Engineer: The target is a bacterial SDR family oxidoreductase, with this sequence: MTKALLPHLSKGAVIINSTSVTAYKGSEQLLDYSATKGALVAFTRSLSQNLVEKGIRVNAVAPGPVWTPLIPSSFDAEKVSHFGDQVPMKRAGQPYEIAGAYLYLASDESSYMTGQVLHPNGGVIVNS

The starting design is a 74-residue minibinder: NHYEKRKRLLKKGVNMLVLYIKPKKDISKEEAADEEEALINDALKEFGFRIVDRDARETKKNIIVTIYYEKIPQ

This is the structural model for those sequences.
Amino acid sequence: MTKALLPHLSKGAVIINSTSVTAYKGSEQLLDYSATKGALVAFTRSLSQNLVEKGIRVNAVAPGPVWTPLIPSSFDAEKVSHFGDQVPMKRAGQPYEIAGAYLYLASDESSYMTGQVLHPNGGVIVNS
Amino acid sequence: NHYEKRKRLLKKGVNMLVLYIKPKKDISKEEAADEEEALINDALKEFGFRIVDRDARETKKNIIVTIYYEKIPQ
């Protein structure tokens, strides 16, 4: 498996894996967030271990609910009014509050990070 | 269109993987996306995932490939 990836990946590439930023169907169910995160973490760690010798970093972002243009256009007014109530901060995050994690992981400022997950999720406690 | 397709995928709660790669001579962003999809597909299947869509765009420094994927149903 890992050998199938080696001939095609660019040296110095950066890979950022993420759960859906909306988590809409399961966003009010923190259990679904945790279960989805487990699969993401396992895949991210495996891929990072296989690519570290090539200098390719593989990390992940697991955001909580995020206000995007898709939210008001995708949900009825009742769902929109409660979007984000389930996290400790009692609000959804703004795109800029998530974008920073992606920018950081894509940049050389995170050069010592691989196989890791950032959780900009409004305060939901997750085990590493 | 892409906006409506992306909106539908995000409503399903699909995951995404983003690759930042350097532009290569004579490779279009579409060709780069094909190469990355092929590379990632076997790894995703091993962890019980399947690719459902992809997107590619180019900046001055990078080709950015986004692969949307979901868990394979039992």
């Amino acid at each position: 498996m890992t050998k199938a990836l080696l001939p095609h990946l660019s040296k110095g590439a950066v890979i950022i894996n993420s759960t859906s930023v909306t988590a809409y169907k399961g966003s009010e169910q923190l259990l679904d967030y945790s279960a989805t995160k487990g699969a993401l973490v396992a895949f991210t760690r495996s891929l990072s271990q296989n690519l570290v010798e090539k200098g390719i970093r593989v990390n992940a972002v697991a955001p909580g609910p995020v206000w995007t243009p898709l939210i008001p256009s995708s949900f009825d007014a009742e769902k929109v009014s409660h979007f984000g109530d389930q996290v400790p901060m009692k609000r959804a995050g703004q795109p800029y509050e998530i974008a920073g994690a992606y920018l950081y992981l894509a940049s050389d400022e995170s050069s010592y990070m691989t196989g890791q997950v950032l959780h900009p999720n409004g305060g939901v406690i997750v085990n590493s | 269109n892409h906006y409506e397709k992306r909106k539908r995928l995000l409503k399903k709660g699909v995951n995404m993987l983003v690759l930042y790669i350097k532009p290569k001579k004579d490779i279009s962003k579409e060709e780069a996306a094909d190469e990355e999809e092929a590379l990632i597909n076997d790894a995703l299947k091993e962890f019980g995932f399947r690719i459902v869509d992809r997107d590619a765009r180019e900046t001055k420094k990078n080709i950015i490939v986004t692969i949307y994927y979901e868990k394979i149903p039992q």

How does it sit on the target?

Analyst: The prediction finds no reliable placement for it. All the structures and outcomes we discuss are computed, and none is confirmed by experiment. Each mutant is compared with the parent sequence, meaning the best design up to that point.

Engineer: Should I21L/F49L/Y69V be considered a downgrade from the starting design?

Analyst: Yes, a predicted downgrade, so it is dropped. The mutations touch each of the binder's three strands and replace two aromatic rings with smaller aliphatic groups. Neither design has a dependable pose, so contacts cannot explain the loss.

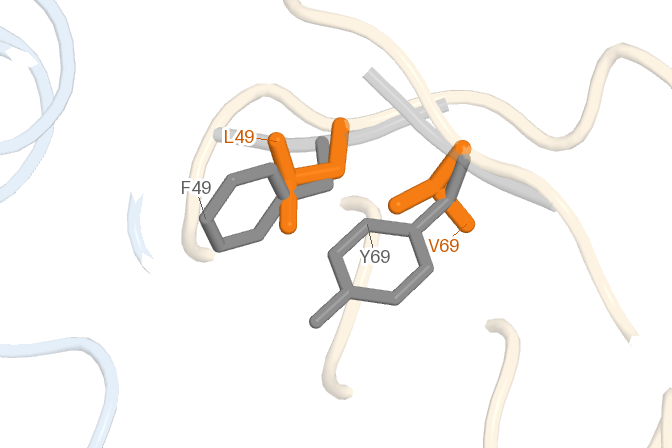
Binder mutations Y69V and F49L, with the old binder laid onto the new pose, old side chains gray and new ones orange; target residues, blue in close-ups, are too distant to appear. The close-ups each come from a single predicted structure, whose polar contacts are dashed; the text follows the consensus of the predictions, so the two can differ.

Engineer: Is the D26G mutant a poorer binder than the parent sequence?

Analyst: No, it is predicted to be equivalent. A binder loop loses a negative charge and gains flexibility, but the placement remains uncertain. We keep D26.

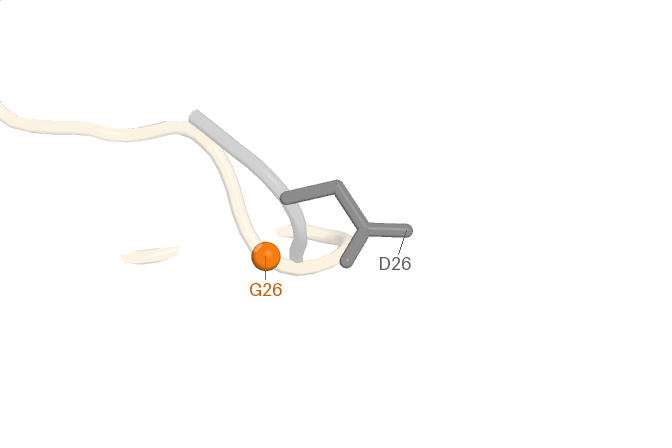
Binder mutation D26G, with the old binder laid onto the new pose and no target residue near enough to draw.

Engineer: How would you describe the impact of K11E/M16I/F47K on binding?

Analyst: Negative, by the prediction. It reverses a charge in the binder's first helix, puts a branched side chain in the first strand and swaps a ring for a charge in the second helix. With no trustworthy pose before or after, I cannot single out a cause. The starting design stays.

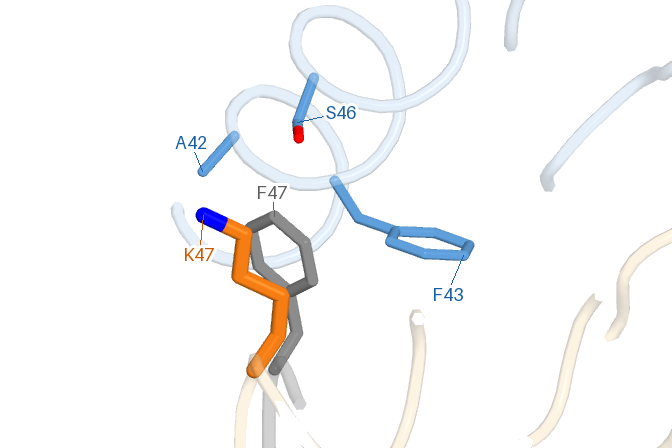
Binder mutation F47K with target residues A42, F43 and S46.

Engineer: Does D42M reduce affinity for the target?

Analyst: No, predicted affinity stays about where it is. An acidic residue in the second helix becomes hydrophobic, but the methionine finds no consistent partner on the target. It is not carried forward.

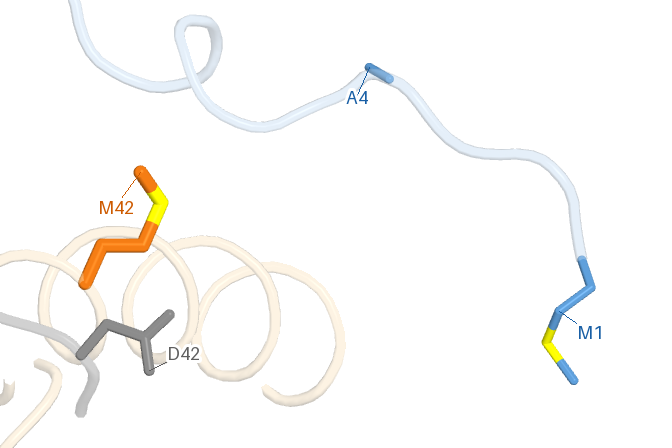
Binder mutation D42M with target residues M1 and A4.

Engineer: Would you count Y20F as a step down from the parent sequence?

Analyst: No, it is a predicted upgrade and becomes the parent sequence. Where the starting design has no settled position, this mutant lays its first strand alongside a target strand. Binder F20 makes a backbone-to-backbone hydrogen bond with target V14, and rests against target I16 and A106. Those neighbours are nonpolar, so removing the hydroxyl plausibly spares the cost of burying a polar group.

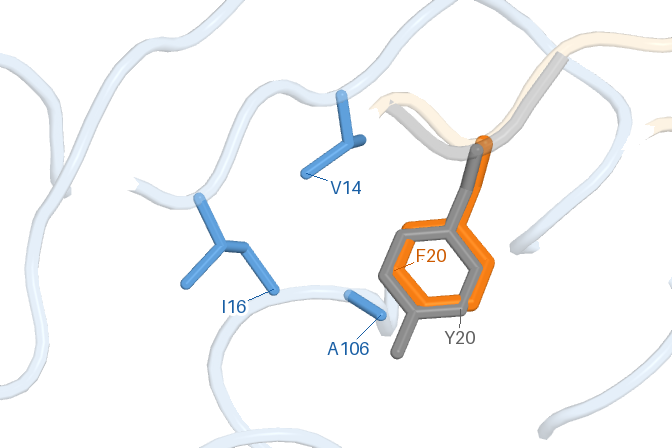
Binder mutation Y20F with target residues V14, I16 and A106.

Engineer: Does V18P/L44K/K61R make a poorer binder?

Analyst: Yes, a far poorer one in the prediction, and it is discarded. In the parent sequence, binder V18 pairs its backbone with target I16, binder L44 lies against target F43, and the binder's loop residue K61 has no lasting contact. The mutant no longer docks reliably. Proline lacks the amide hydrogen used in strand pairing, and lysine brings charge to a hydrophobic contact. Either could do the damage, but their effects are not separated.

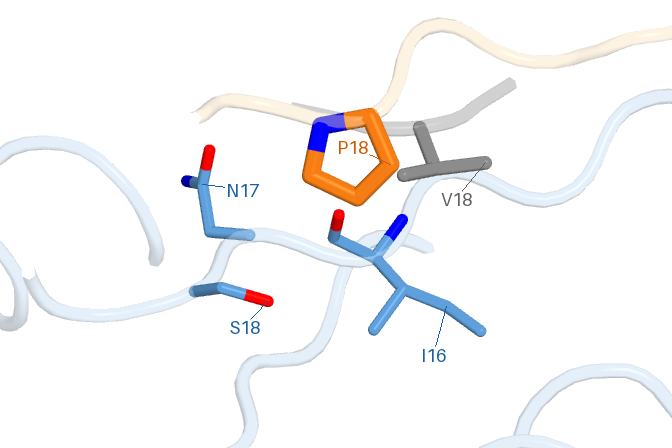
Binder mutation V18P, laid onto the earlier design's pose, with target residues I16, N17 and S18.

Engineer: What is the impact of E36Y on binding?

Analyst: Positive, as modelled, and it joins the parent sequence. Binder E36, in the second helix, has no stable contact, whereas the tyrosine reaches target L9 in a helix and A13 in a loop. A ring probably covers these nonpolar side chains better than a carboxylate can.

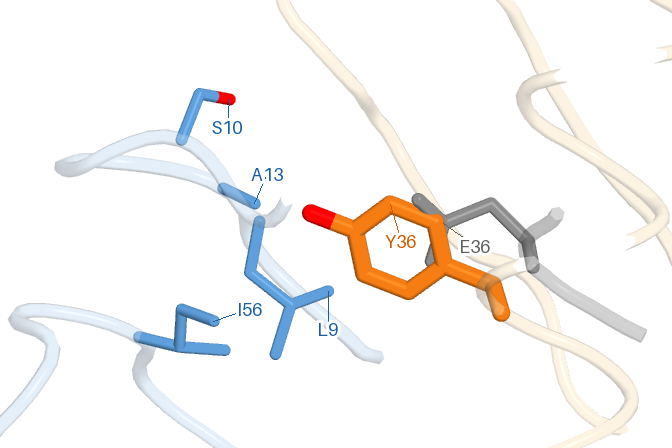
Binder mutation E36Y with target residues L9, S10, A13 and I56.

Engineer: Does L19I lower the affinity?

Analyst: No, it raises the predicted affinity, and we keep it. Both side chains sit against target I15 from the binder's first strand. Elsewhere, binder M16 gains a backbone hydrogen bond to target S18, and binder K11 loses contact with target L70. Isoleucine branches close to the backbone and favors strands, so it may steady the paired segment.

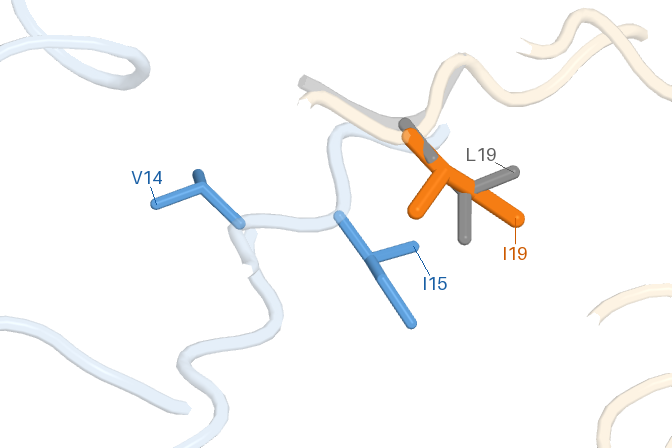
Binder mutation L19I with target residues V14 and I15.

Engineer: Should we regard F49Y as a downgrade?

Analyst: No, the prediction makes it essentially a lateral move, so F49 stays. This second-strand residue packs against target A39 as phenylalanine and only grazes it as tyrosine. Binder K11 regains target L70, while binder M16 loses its bond to target S18, which suggests that bond alone is not decisive.

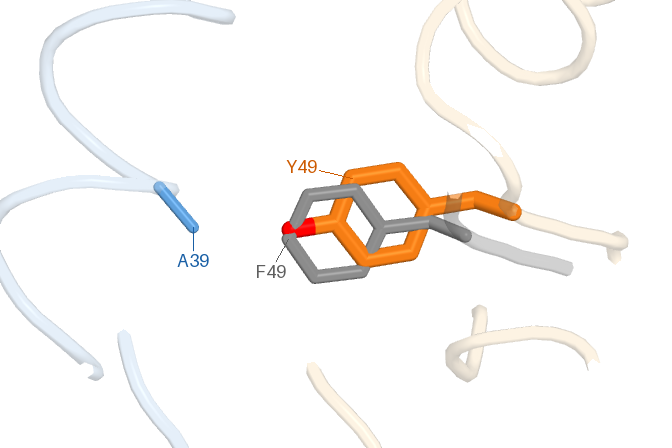
Binder mutation F49Y with target residue A39.

Engineer: Is K11G/K22P/A43S a weaker binder than the parent sequence?

Analyst: No, it is predicted to bind better, and all three mutations carry forward. Binder position 11 has no regular contact as lysine or glycine. In the loop after the first strand, P22 nestles against target G12 and A13, where K22 has no firm hold. In the second helix, S43 keeps the alanine's contact with target F43 and adds a hydrogen bond to target N50. The bond from binder M16 to target S18 drops out in this comparison. Both the proline and the serine are plausible contributors, but neither is tested alone.

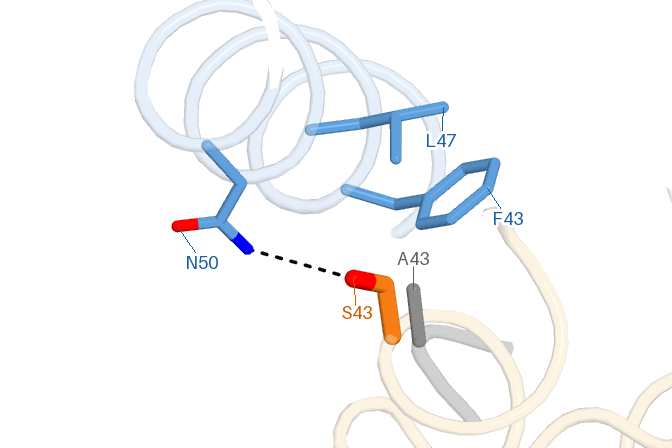
Binder mutation A43S with target residues F43, L47 and N50.

Engineer: How does V14I affect binding?

Analyst: Negligibly, according to the prediction. Binder position 14 lies in the loop before the first strand and only brushes target S20 with either side chain. Binder P22 picks up a contact with target K11, to no clear benefit. The parent sequence is unchanged.

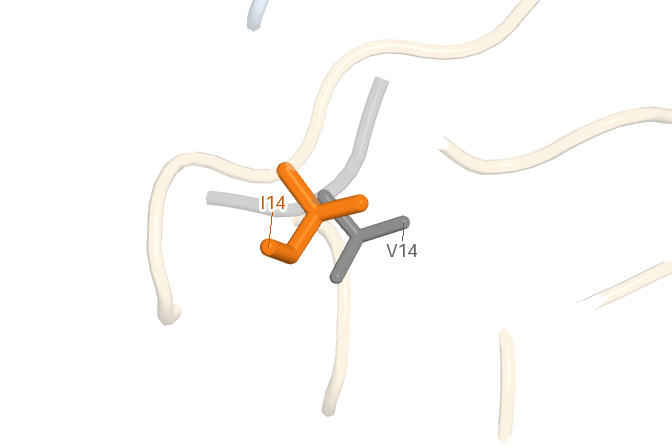
Binder mutation V14I, with no target residue close enough to draw.

Engineer: Does V18I/F49Y/A56V cost any affinity?

Analyst: No, computed affinity is about level, and the mutant is set aside. Binder position 18 keeps its backbone bond to target I16, and position 56 in the second strand still has no steady partner. Binder F49 touches target A39 and L40, whereas Y49 meets target F43. Binder Y69 also gains contact with that ring as binder S43 loses it, so the packing seems merely rearranged.

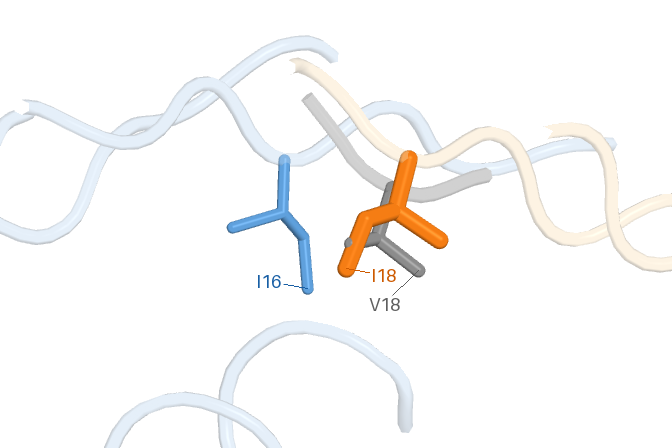
Binder mutation V18I with target residue I16.

Engineer: Is F49Y alone a downgrade from the present parent sequence?

Analyst: No, it is a sideways step in the prediction, and is not adopted. The tyrosine again trades target A39 and L40 for F43, which binder S43 releases. Binder V14 gains a backbone hydrogen bond to target S20, and binder M16 leans on target S18. Either aromatic residue appears to suit this target helix.

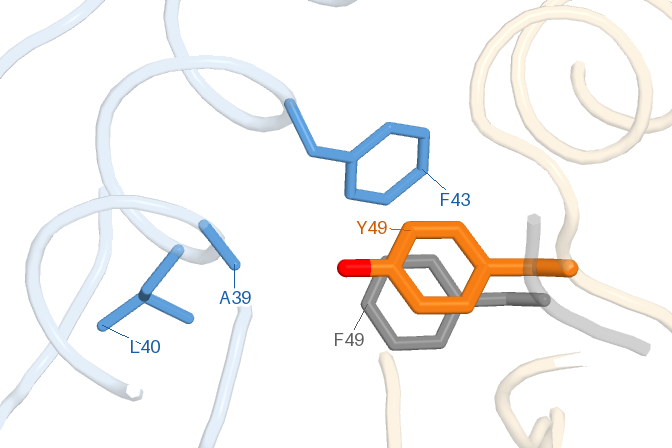
Binder mutation F49Y with target residues A39, L40 and F43.

Engineer: Does the L17M mutant bind less well?

Analyst: No, it is expected to bind about equally, so L17 stays. From the first strand, the leucine touches target N17 and F43, while methionine touches I15 and F43. Binder P22 adds contact with target K11, and binder F49 with target F43. A similarly sized hydrophobic side chain seems to do the same job.

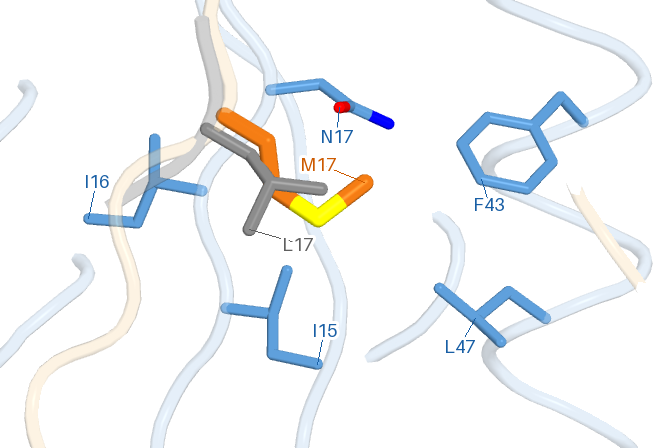
Binder mutation L17M with target residues I15, I16, N17, F43 and L47.

Engineer: How would you describe the effect of V18I by itself?

Analyst: Most likely negligible, going by the prediction, and we keep the valine. The backbone bond to target I16 persists, and the longer side chain reaches target Y102 without evident gain. That fits a position contributing mainly through its backbone.

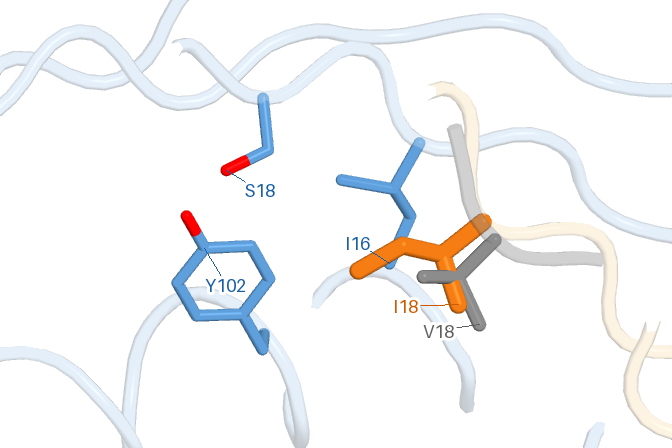
Binder mutation V18I with target residues I16, S18 and Y102.

Engineer: Does L44I weaken binding?

Analyst: No, it leaves modelled binding much as it is. Both isomers meet target F43 from the second helix, presumably offering similar nonpolar surface. Binder V14 gains a backbone hydrogen bond to target S20, and binder N15 touches and hydrogen-bonds to target T19, yet these bring no clear advantage. L44 remains.

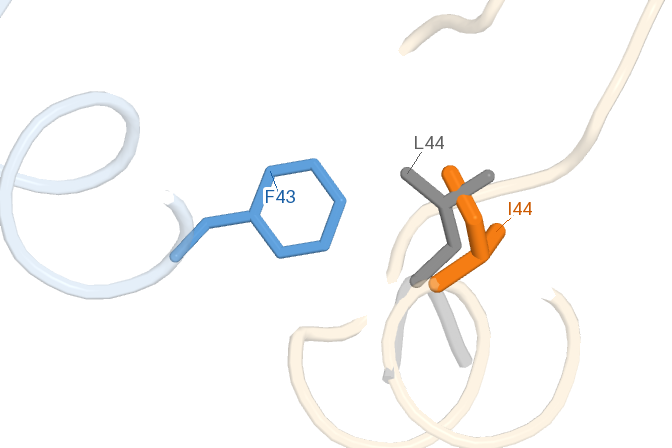
Binder mutation L44I with target residue F43.

Engineer: Should I27L be called a downgrade?

Analyst: No, it is computed to be roughly even. Neither side chain in this binder loop engages the target consistently, so the swap has little to alter at the interface. The parent sequence stands.

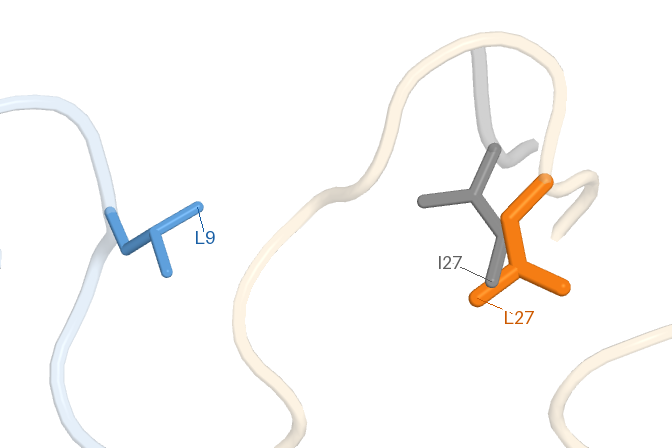
Binder mutation I27L with target residue L9.

Engineer: Is G11S/V14I/V18I a poorer binder?

Analyst: No, an equivalent one by prediction, and it is not kept. Binder S11 skims target K25, where glycine has no regular contact. Binder I14 loses the valine's faint touch on target S20, and I18 preserves the backbone bond to target I16. New contacts from binder M16 to target S18 and from binder N62 to target L9 do not tip the balance.

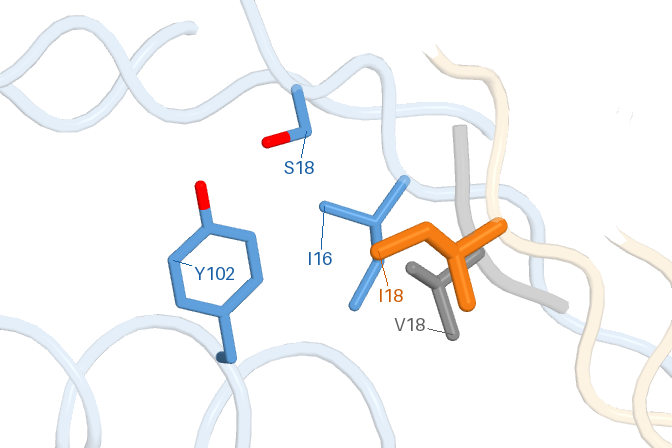
Binder mutation V18I with target residues I16, S18 and Y102.

Engineer: What impact does I21Y have on binding?

Analyst: A negative one, as predicted, so I21 stays. Both residues make only glancing contact with target A13, so the contacts do not explain it. Perhaps the bulky ring fits the binder's own structure less well at the end of the first strand.

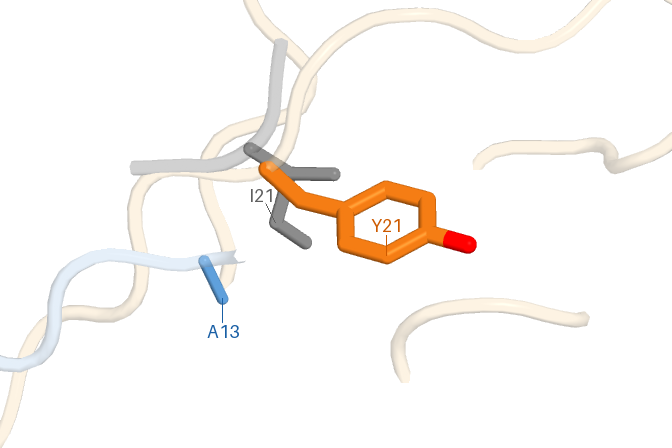
Binder mutation I21Y with target residue A13.

Engineer: Which design comes out best overall?

Analyst: The one carrying K11G/L19I/Y20F/K22P/E36Y/A43S. It is predicted to bind far better than the start, and its interface is modelled with confidence. Its sequence is: NHYEKRKRLLGKGVNMLVIFIPPKKDISKEEAADEYEALINDSLKEFGFRIVDRDARETKKNIIVTIYYEKIPQ

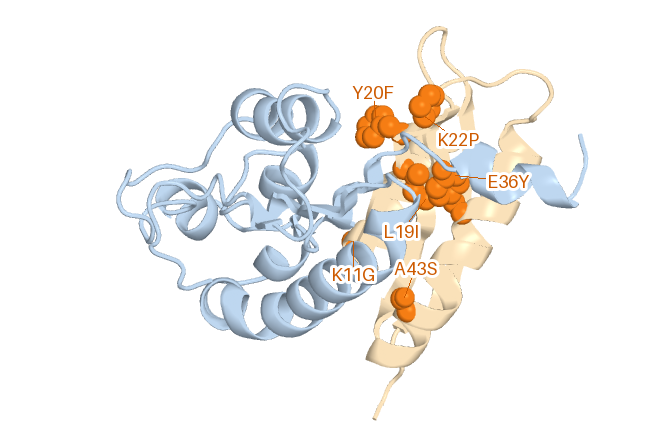
The whole final complex, with the target pale blue, the binder pale orange and side chains that differ from the start as orange spheres.

Engineer: What does this target want from a binder?

Analyst: The predictions favor a strand that pairs with the target's strand from V14 to S18. In the final model, the backbones of binder M16, V18 and F20 bond to target S18, I16 and V14 respectively, though the M16 bond comes and goes between predictions. Binder position 20 does better with phenylalanine than tyrosine against target I16 and A106, and position 19 with isoleucine than leucine against target I15. Valine or isoleucine serves at 18, and leucine or methionine at 17.

They also favor hydrophobic cover for the target's helical surface from A39 to L51. Binder L17, L44 and F47 gather around target F43, while binder L39 and I40 meet target L51 and L47. Binder F49 covers target A39 and L40, and binder Y69 touches target L40 and hydrogen-bonds to target N17. Isoleucine is tolerated at binder position 44, and tyrosine at 49. Near the target's loop at A13, binder position 36 does better as tyrosine than glutamate. Binder P22 against that loop and S43 bonded to target N50 are favored too, though only as a set with G11.

The predictions argue against tyrosine at binder position 21 and, most strongly, against proline in the pairing strand combined with a charge facing target F43. Replacing the rings at binder positions 47, 49 and 69 with nonaromatic side chains also looks risky, though that evidence comes from combined mutations without a reliable pose. Conservative swaps in loops at the fringe of the interface are expected to change little.